Biochemist: The target is the SOS-response transcriptional repressor LexA from Anaerosolibacter carboniphilus: MEKHMSSTTRKQLELLLAILDYIDSNGYSPAIRDLQGLVTFNSTCTIHKYICMLEDAGYIQRKELSSRALMITDEGRLIIKKIRFNF

The starting nanobody, numbered sequentially along its chain, is: QVQLQESGGGLVQAGGSLRLSCAASGTIFSILAMGWYRQAPGKERELVAGIDLFGRTNYADSVKGRFTISRDNAKNTVYLQMNSLKPEDTAVYYCAVPALVNNSLGGVYYYWGQGTQVTVSS

Backbone model:
Amino acid sequence: MEKHMSSTTRKQLELLLAILDYIDSNGYSPAIRDLQGLVTFNSTCTIHKYICMLEDAGYIQRKELSSRALMITDEGRLIIKKIRFNF
Amino acid sequence: QVQLQESGGGLVQAGGSLRLSCAASGTIFSILAMGWYRQAPGKERELVAGIDLFGRTNYADSVKGRFTISRDNAKNTVYLQMNSLKPEDTAVYYCAVPALVNNSLGGVYYYWGQGTQVTVSS
Repeated sequence: MEKHMSSTTRKQLELLLAILDYIDSNGYSPAIRDLQGLVTFNSTCTIHKYICMLEDAGYIQRKELSSRALMITDEGRLIIKKIRFNF
Repeated sequence: QVQLQESGGGLVQAGGSLRLSCAASGTIFSILAMGWYRQAPGKERELVAGIDLFGRTNYADSVKGRFTISRDNAKNTVYLQMNSLKPEDTAVYYCAVPALVNNSLGGVYYYWGQGTQVTVSS
């Protein structure tokens, strides 16, 4: 039944998780090139598009005008908490 | 609306096996993850096993090596294979499913099953 989740929504989720995992592992925000190896859609153009979608939806934001300015918002973190089973 | 139906519980002797199933039904949904919780009388409900959208599994330490979670995406069903059962595994087992009800990440809801009793006699 995952047929009901659109490709767009699946890619948004994939990217949101990749950003979180990068920040958790490195202690700083990913640049777009860092994300190219972490998601199934490798085009920088496509990654930028989905960054904009996540930002428009309020799940990430830019703290400053730099290539490493992405932050996950409280709303984005709440989505992640709902879908992960952690002990 | 999404409805979850657990099955496969029952009474079994220690060392035995049971396979729990949780089938999701409804008009429209997208399953994000599936998990099993259990609650013994007088105790808090605890996570037993989970499998996420990407197939990653997690298990409680008390069941590692004995229990296996799996899913059948075509049937929207999650299974919990419980081997080498012990009396301490006696509990009501609940299926938990975070699912999308629309194609928006803001549309995530947790759905819970009614529970199925597992009783392991010594």

Structural biologist: All the structures and binding outcomes here are computed, not measured.

Biochemist: The first trial is A33F, in CDR1. What happens?

Structural biologist: It is a far better predicted binder and becomes the running best. The starting design has no reliable placement on the target, whereas F33 settles against target L17, I83, R84 and F85. A large hydrophobic ring probably bridges the L17 helix and the C-terminal region, which alanine is too small to do.

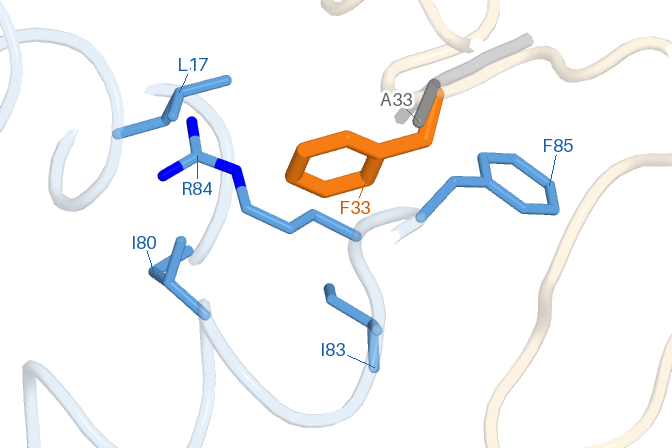
A33F with the old binder laid onto the new pose, showing the old side chain in gray, the new in orange, and target L17, I80, I83, R84 and F85 in blue. Only one of the repeated predictions is pictured each time, with dashes for its possible hydrogen bonds; the text follows the consensus of the predictions, so the two can differ.

Biochemist: What about G35M in CDR1 with P98L in CDR3?

Structural biologist: The pair scores far below the running best, and no dependable pose remains. Binder G35 only grazes target F85, while P98 rests on I83 and F85. Larger side chains may crowd this patch, but either mutation could be responsible.

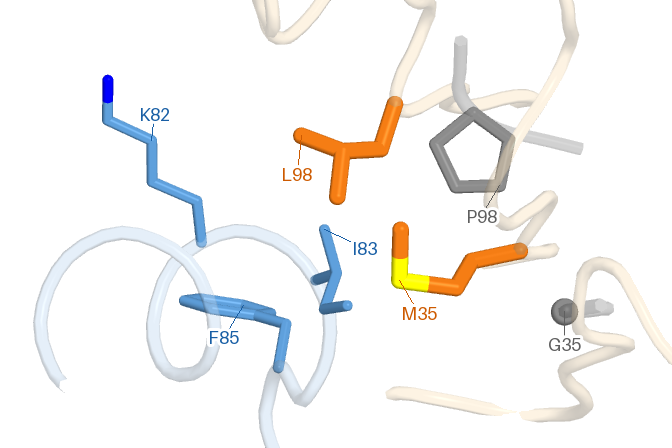
G35M and P98L beside target K82, I83 and F85.

Biochemist: And S30N in CDR1 with N103G in CDR3?

Structural biologist: Predicted affinity is higher, so both join the running best. Binder position 30 keeps its backbone hydrogen bond to target R10. G103 gives up the asparagine's hydrogen bond to the target S6 backbone and its packing on T9, while neighboring S104 gains a backbone hydrogen bond to target K82. Binder R56 loses its salt bridge with target D24, and binder L105 leaves I79. Glycine may let the loop resettle, though neither mutation can be credited alone.

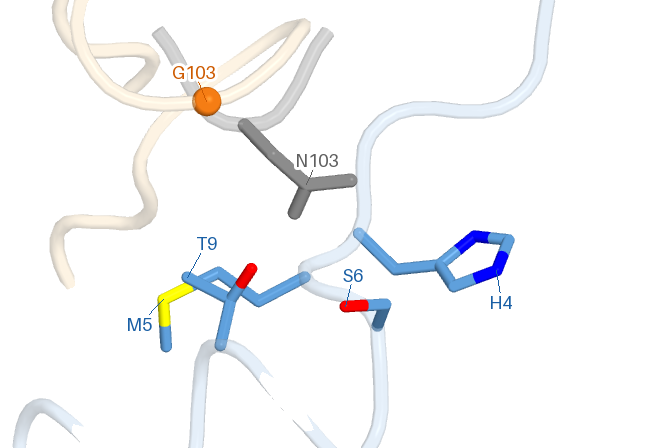
N103G near target H4, M5, S6 and T9.

Biochemist: How does D52G, in CDR2, fare?

Structural biologist: It is predicted to be severely damaging, and the placement becomes uncertain. Binder D52 lies against target L17 and forms a salt bridge with R84, although it is also near the negative D21. Glycine removes that repulsion, but the lost charge pair and packing seem to matter more.

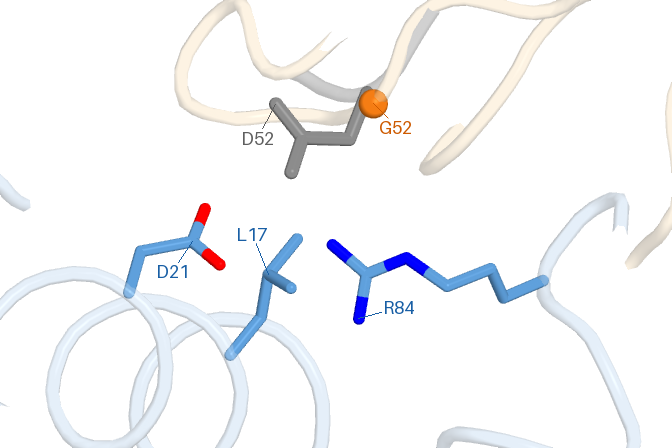
D52G laid onto the earlier design's pose, with target L17, D21 and R84.

Biochemist: What does Y111M do in CDR3?

Structural biologist: It is expected to hurt a great deal. Binder Y111 lies against target K3 and hydrogen bonds to its backbone; methionine, lacking the ring and hydroxyl, makes no lasting contact. Binder L105 returns to target I79, but S104 loses its bond to K82. The tyrosine probably helps hold the target's N-terminal segment.

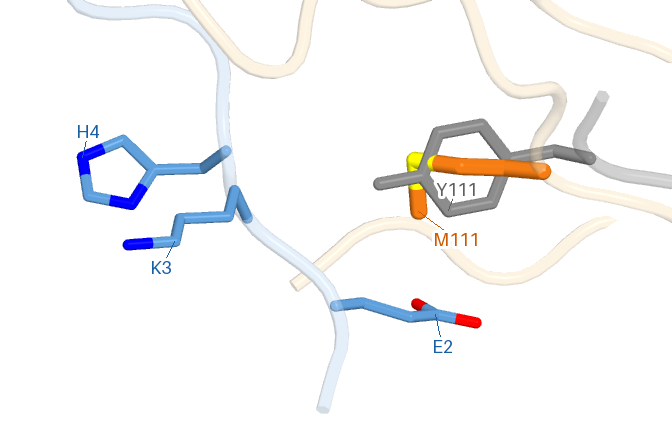
Y111M beside target E2, K3 and H4.

Biochemist: Suppose we take F54M, in CDR2?

Structural biologist: That gives a much poorer predicted binder with no convincing pose. Binder F54 covers L17 and A18 on a target helix. Methionine is also hydrophobic, so the flat, rigid shape of the ring may be what counts.

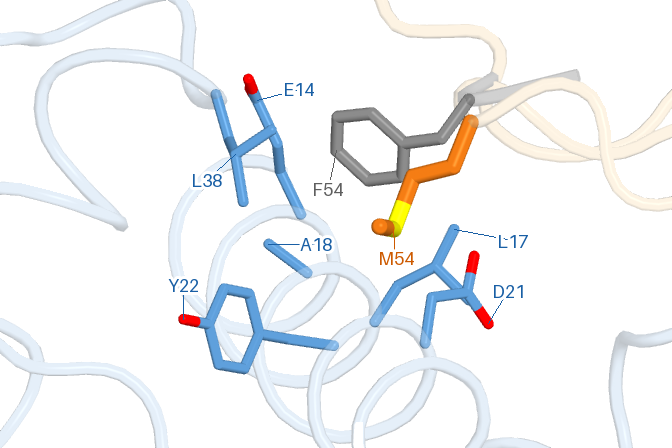
F54M laid onto the earlier design's pose, with target E14, L17, A18, D21, Y22 and L38.

Biochemist: What comes of D52E?

Structural biologist: It scores above the running best and takes its place. Binder E52 keeps the salt bridge with target R84 and now packs against it instead of L17, while staying near D21. Binder R56 leaves target D21 and S25 to lie against R84, despite their like charges, and F33 loses touch with F85. The extra methylene plausibly gives the acid a better reach along the arginine.

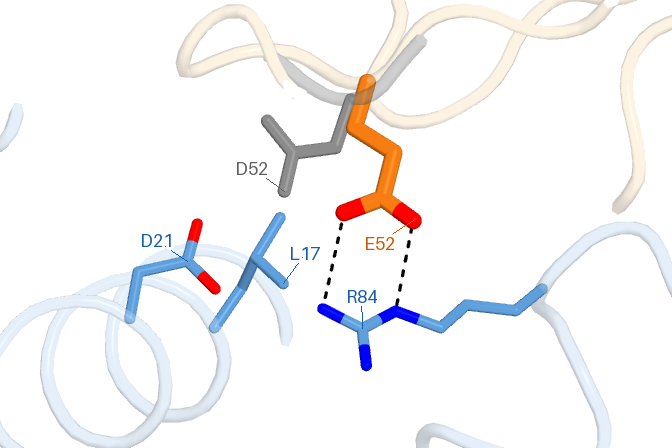
D52E with target L17, D21 and R84.

Biochemist: And R56Y, also in CDR2?

Structural biologist: Predicted affinity is far lower, and the pose is no longer trustworthy. Replacing binder R56 removes a positive charge next to target R84, which might seem favorable. But arginines can stack on each other, and this one may also offset the nearby acids, binder E52 and target D21.

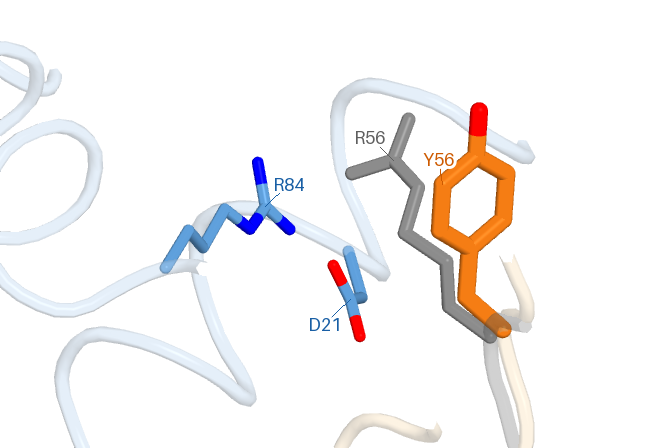
R56Y laid onto the earlier design's pose, with target D21 and R84.

Biochemist: What if G35M is combined with F54I?

Structural biologist: The combination is predicted to be very damaging, again without a clear placement. Methionine adds bulk beside target F85, and branched isoleucine replaces the ring over target L17 and A18. Both are plausible causes, and this trial cannot separate them.

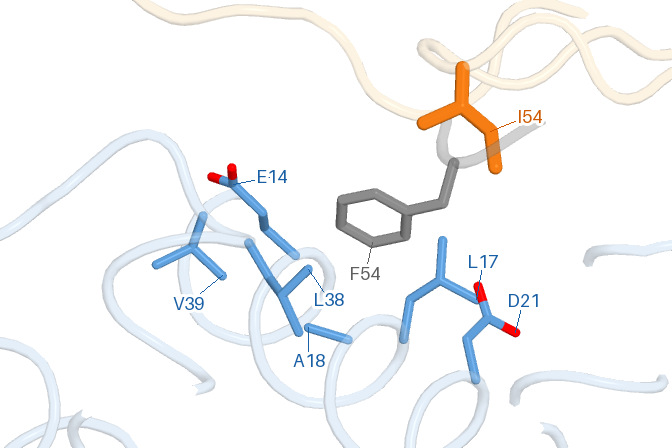
F54I near target E14, L17, A18, D21, L38 and V39.

Biochemist: How about F54W with L100K, in CDR3?

Structural biologist: They score well below the running best. The pose shifts: binder W54 touches target T40 instead of L17 and A18, and K100 lies by target K3, abandoning the leucine's contacts with L13 and I79. The binder gains contacts with target F85 and F87, but its F29 leaves K11 and its S104 leaves Y59. An oversized ring or a charge on a hydrophobic patch could each displace it.

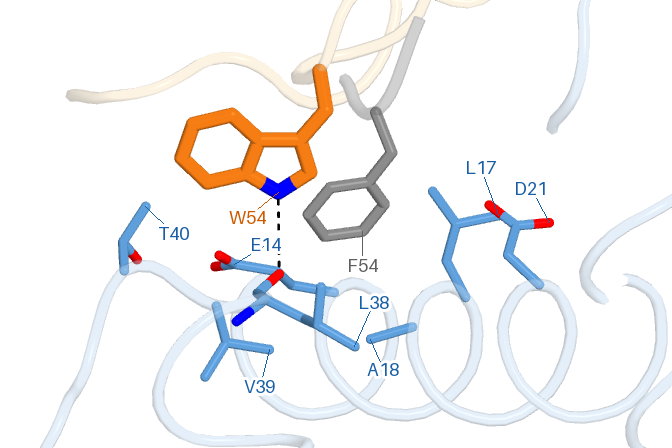
F54W with target L17, A18, L38, V39 and T40.

Biochemist: What is the result of A96P, at the base of CDR3?

Structural biologist: It is expected to hurt badly, and the contacts hardly explain why. Either side chain only brushes target F85. Binder F33 regains F85, and binder F29 loses K11. Proline might distort the strand leading into the loop.

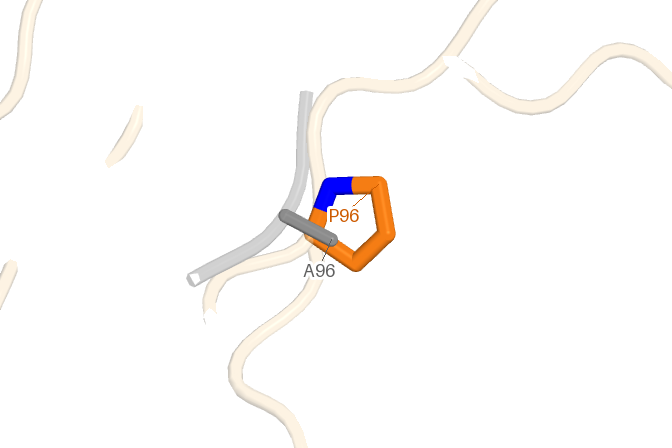
A96P, with no target residue close enough to be drawn.

Biochemist: And Y110R, further along CDR3?

Structural biologist: It is a poorer predicted binder. Like the tyrosine, binder R110 rests on target F85, and it adds hydrogen bonds to the backbone of I83 and R84. Binder F33, L47 and N58 also gain contacts on the target's tail. However, binder L100 comes off L13 and I79, and F29 off K11, so the new bonds may not repay the lost packing.

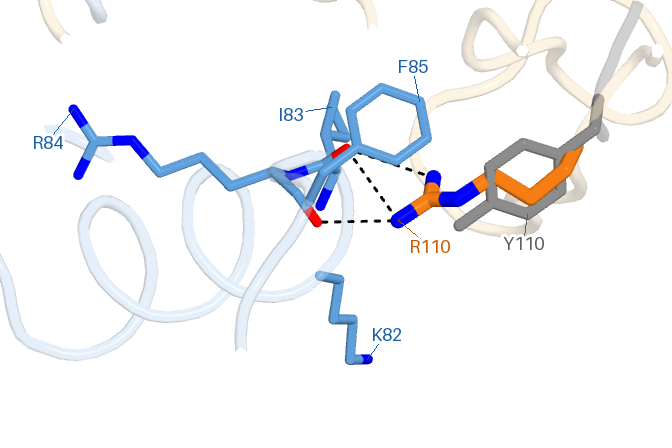
Y110R beside target K82, I83, R84 and F85.

Biochemist: What does G35L give?

Structural biologist: A much lower predicted affinity. Binder L35 reaches target F85, but binder Y37 loses that ring and P98 loses both it and I83. Binder N58 and A60 pick up F85 and F87, suggesting that the leucine pushes the tail out of its seat.

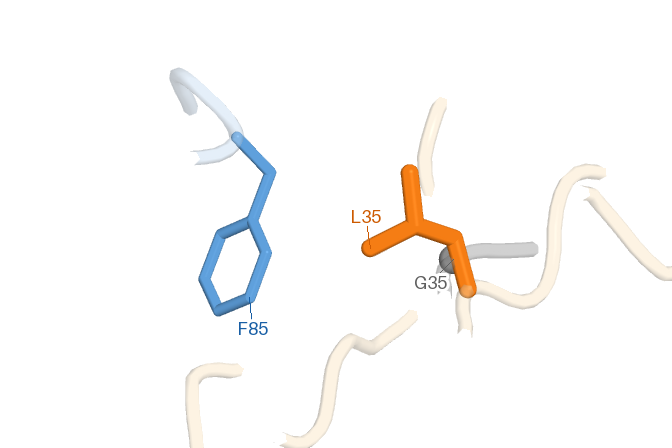
G35L next to target F85.

Biochemist: And the smaller G35S?

Structural biologist: It too scores far below the running best. Serine contacts target F85, and again binder Y37 and P98 lose it. Glycine's value is apparently the room it leaves for that ring, which also fits both trials containing G35M.

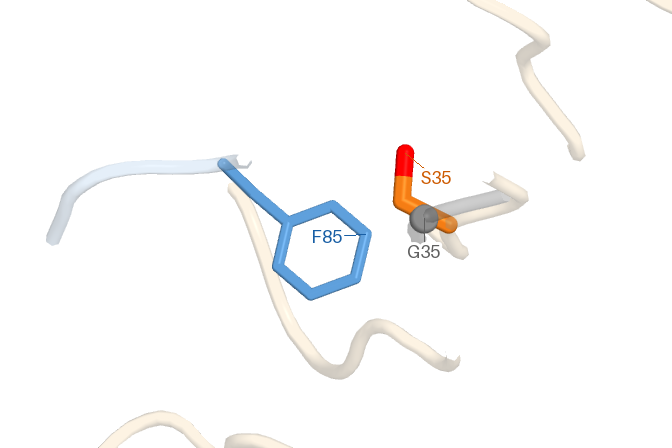
G35S next to target F85.

Biochemist: How does Y110M compare?

Structural biologist: It is predicted to be damaging. Binder M110 still sits on target F85, and F33 regains it, so the contacts offer little explanation. Since arginine also falls short here, an aromatic partner for F85 may be preferred.

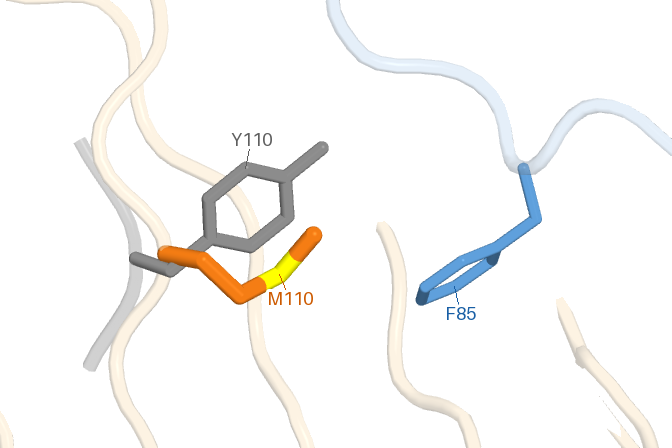
Y110M against target F85.

Biochemist: What about L32M, in CDR1, with E52D?

Structural biologist: Together they are expected to hurt greatly, leaving no credible pose. Binder L32 nestles among target R10, L13 and E14, and E52D undoes the earlier gain at R84. The earlier design with D52 does hold a pose and differs only by L32M, which suggests that methionine fits this helix less well than leucine.

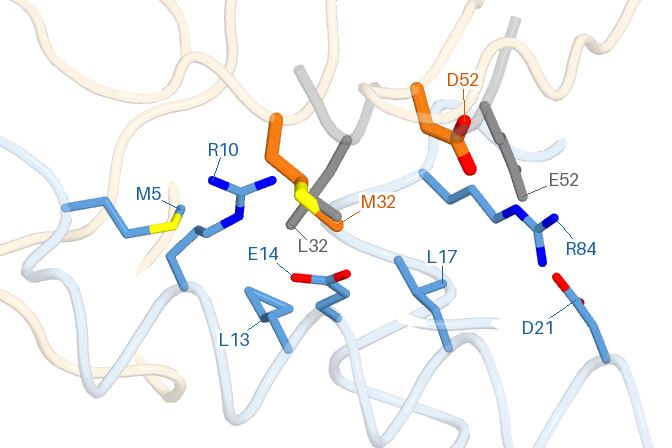
L32M and E52D with target R10, L13, E14, L17, D21 and R84.

Biochemist: And F54W with S104H, in CDR3?

Structural biologist: This is a far poorer predicted binder. Binder W54 again leaves target L17 and A18, now for V39 and T40. H104 trades serine's hydrogen bonds with target Y59 and K82 for packing on Y59 and a bond to the target A57 backbone. Binder F33 and A60 gain F85 and F87. Tryptophan may be too large for the phenylalanine's spot, but it is never tried alone.

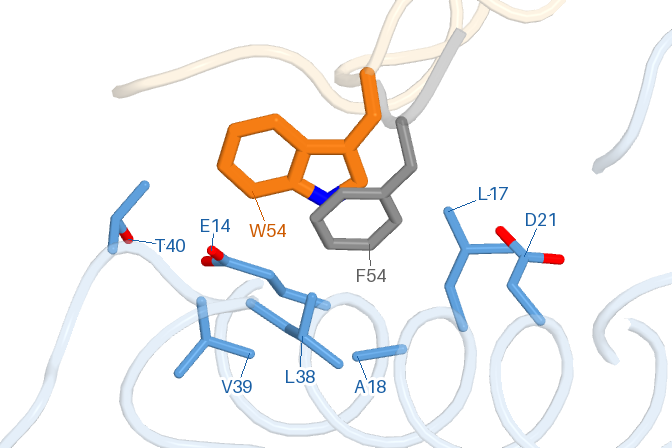
F54W near target L17, A18, L38, V39 and T40.

Biochemist: What happens with G50Y, in CDR2?

Structural biologist: Predicted affinity drops steeply. Binder G50 scarcely meets target F85 and F87, while tyrosine presses on both, and binder F33 and A60 gain contacts with those rings. The added contacts do not explain the drop; perhaps the tyrosine takes space the tail needs.

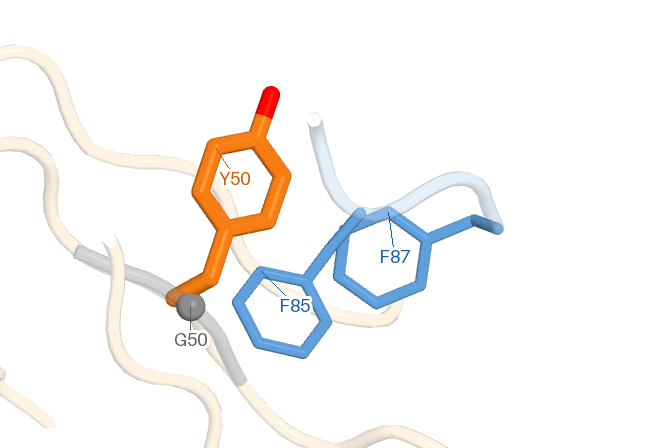
G50Y with target F85 and F87.

Biochemist: Which design is best overall?

Structural biologist: The one carrying S30N, A33F, D52E and N103G. It has a confidently modelled interface and is a far better predicted binder than the start: QVQLQESGGGLVQAGGSLRLSCAASGTIFNILFMGWYRQAPGKERELVAGIELFGRTNYADSVKGRFTISRDNAKNTVYLQMNSLKPEDTAVYYCAVPALVNGSLGGVYYYWGQGTQVTVSS

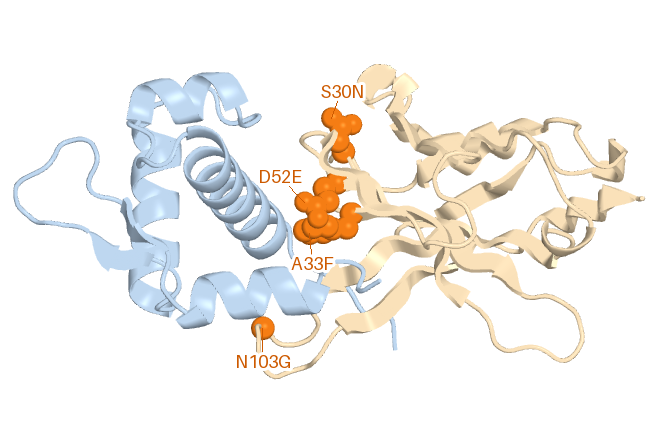
The final complex, with the target pale blue, the binder pale orange and the side chains that differ from the start as orange spheres.

Biochemist: So what does this target want from a binder?

Structural biologist: The predictions favor hydrophobic cover across its helices: binder F33 spanning L17, I83 and R84, F54 on L17 and A18, L32 against R10, L13 and E14, and L100 on L13 and I79. They favor an acid at binder position 52 for target R84, glutamate over aspartate, with binder R56 alongside. At the edges, binder Y111 holds target K3, and binder S104 bonds to Y59 and K82.

The target's F85 and F87 seem to need room. Binder G35 and G50 provide it, while Y37, L47, P98 and Y110 line the site. The predictions argue against filling those glycine positions, putting proline at 96, or exchanging the interface's aromatic rings for flexible chains, even when a mutation adds contacts.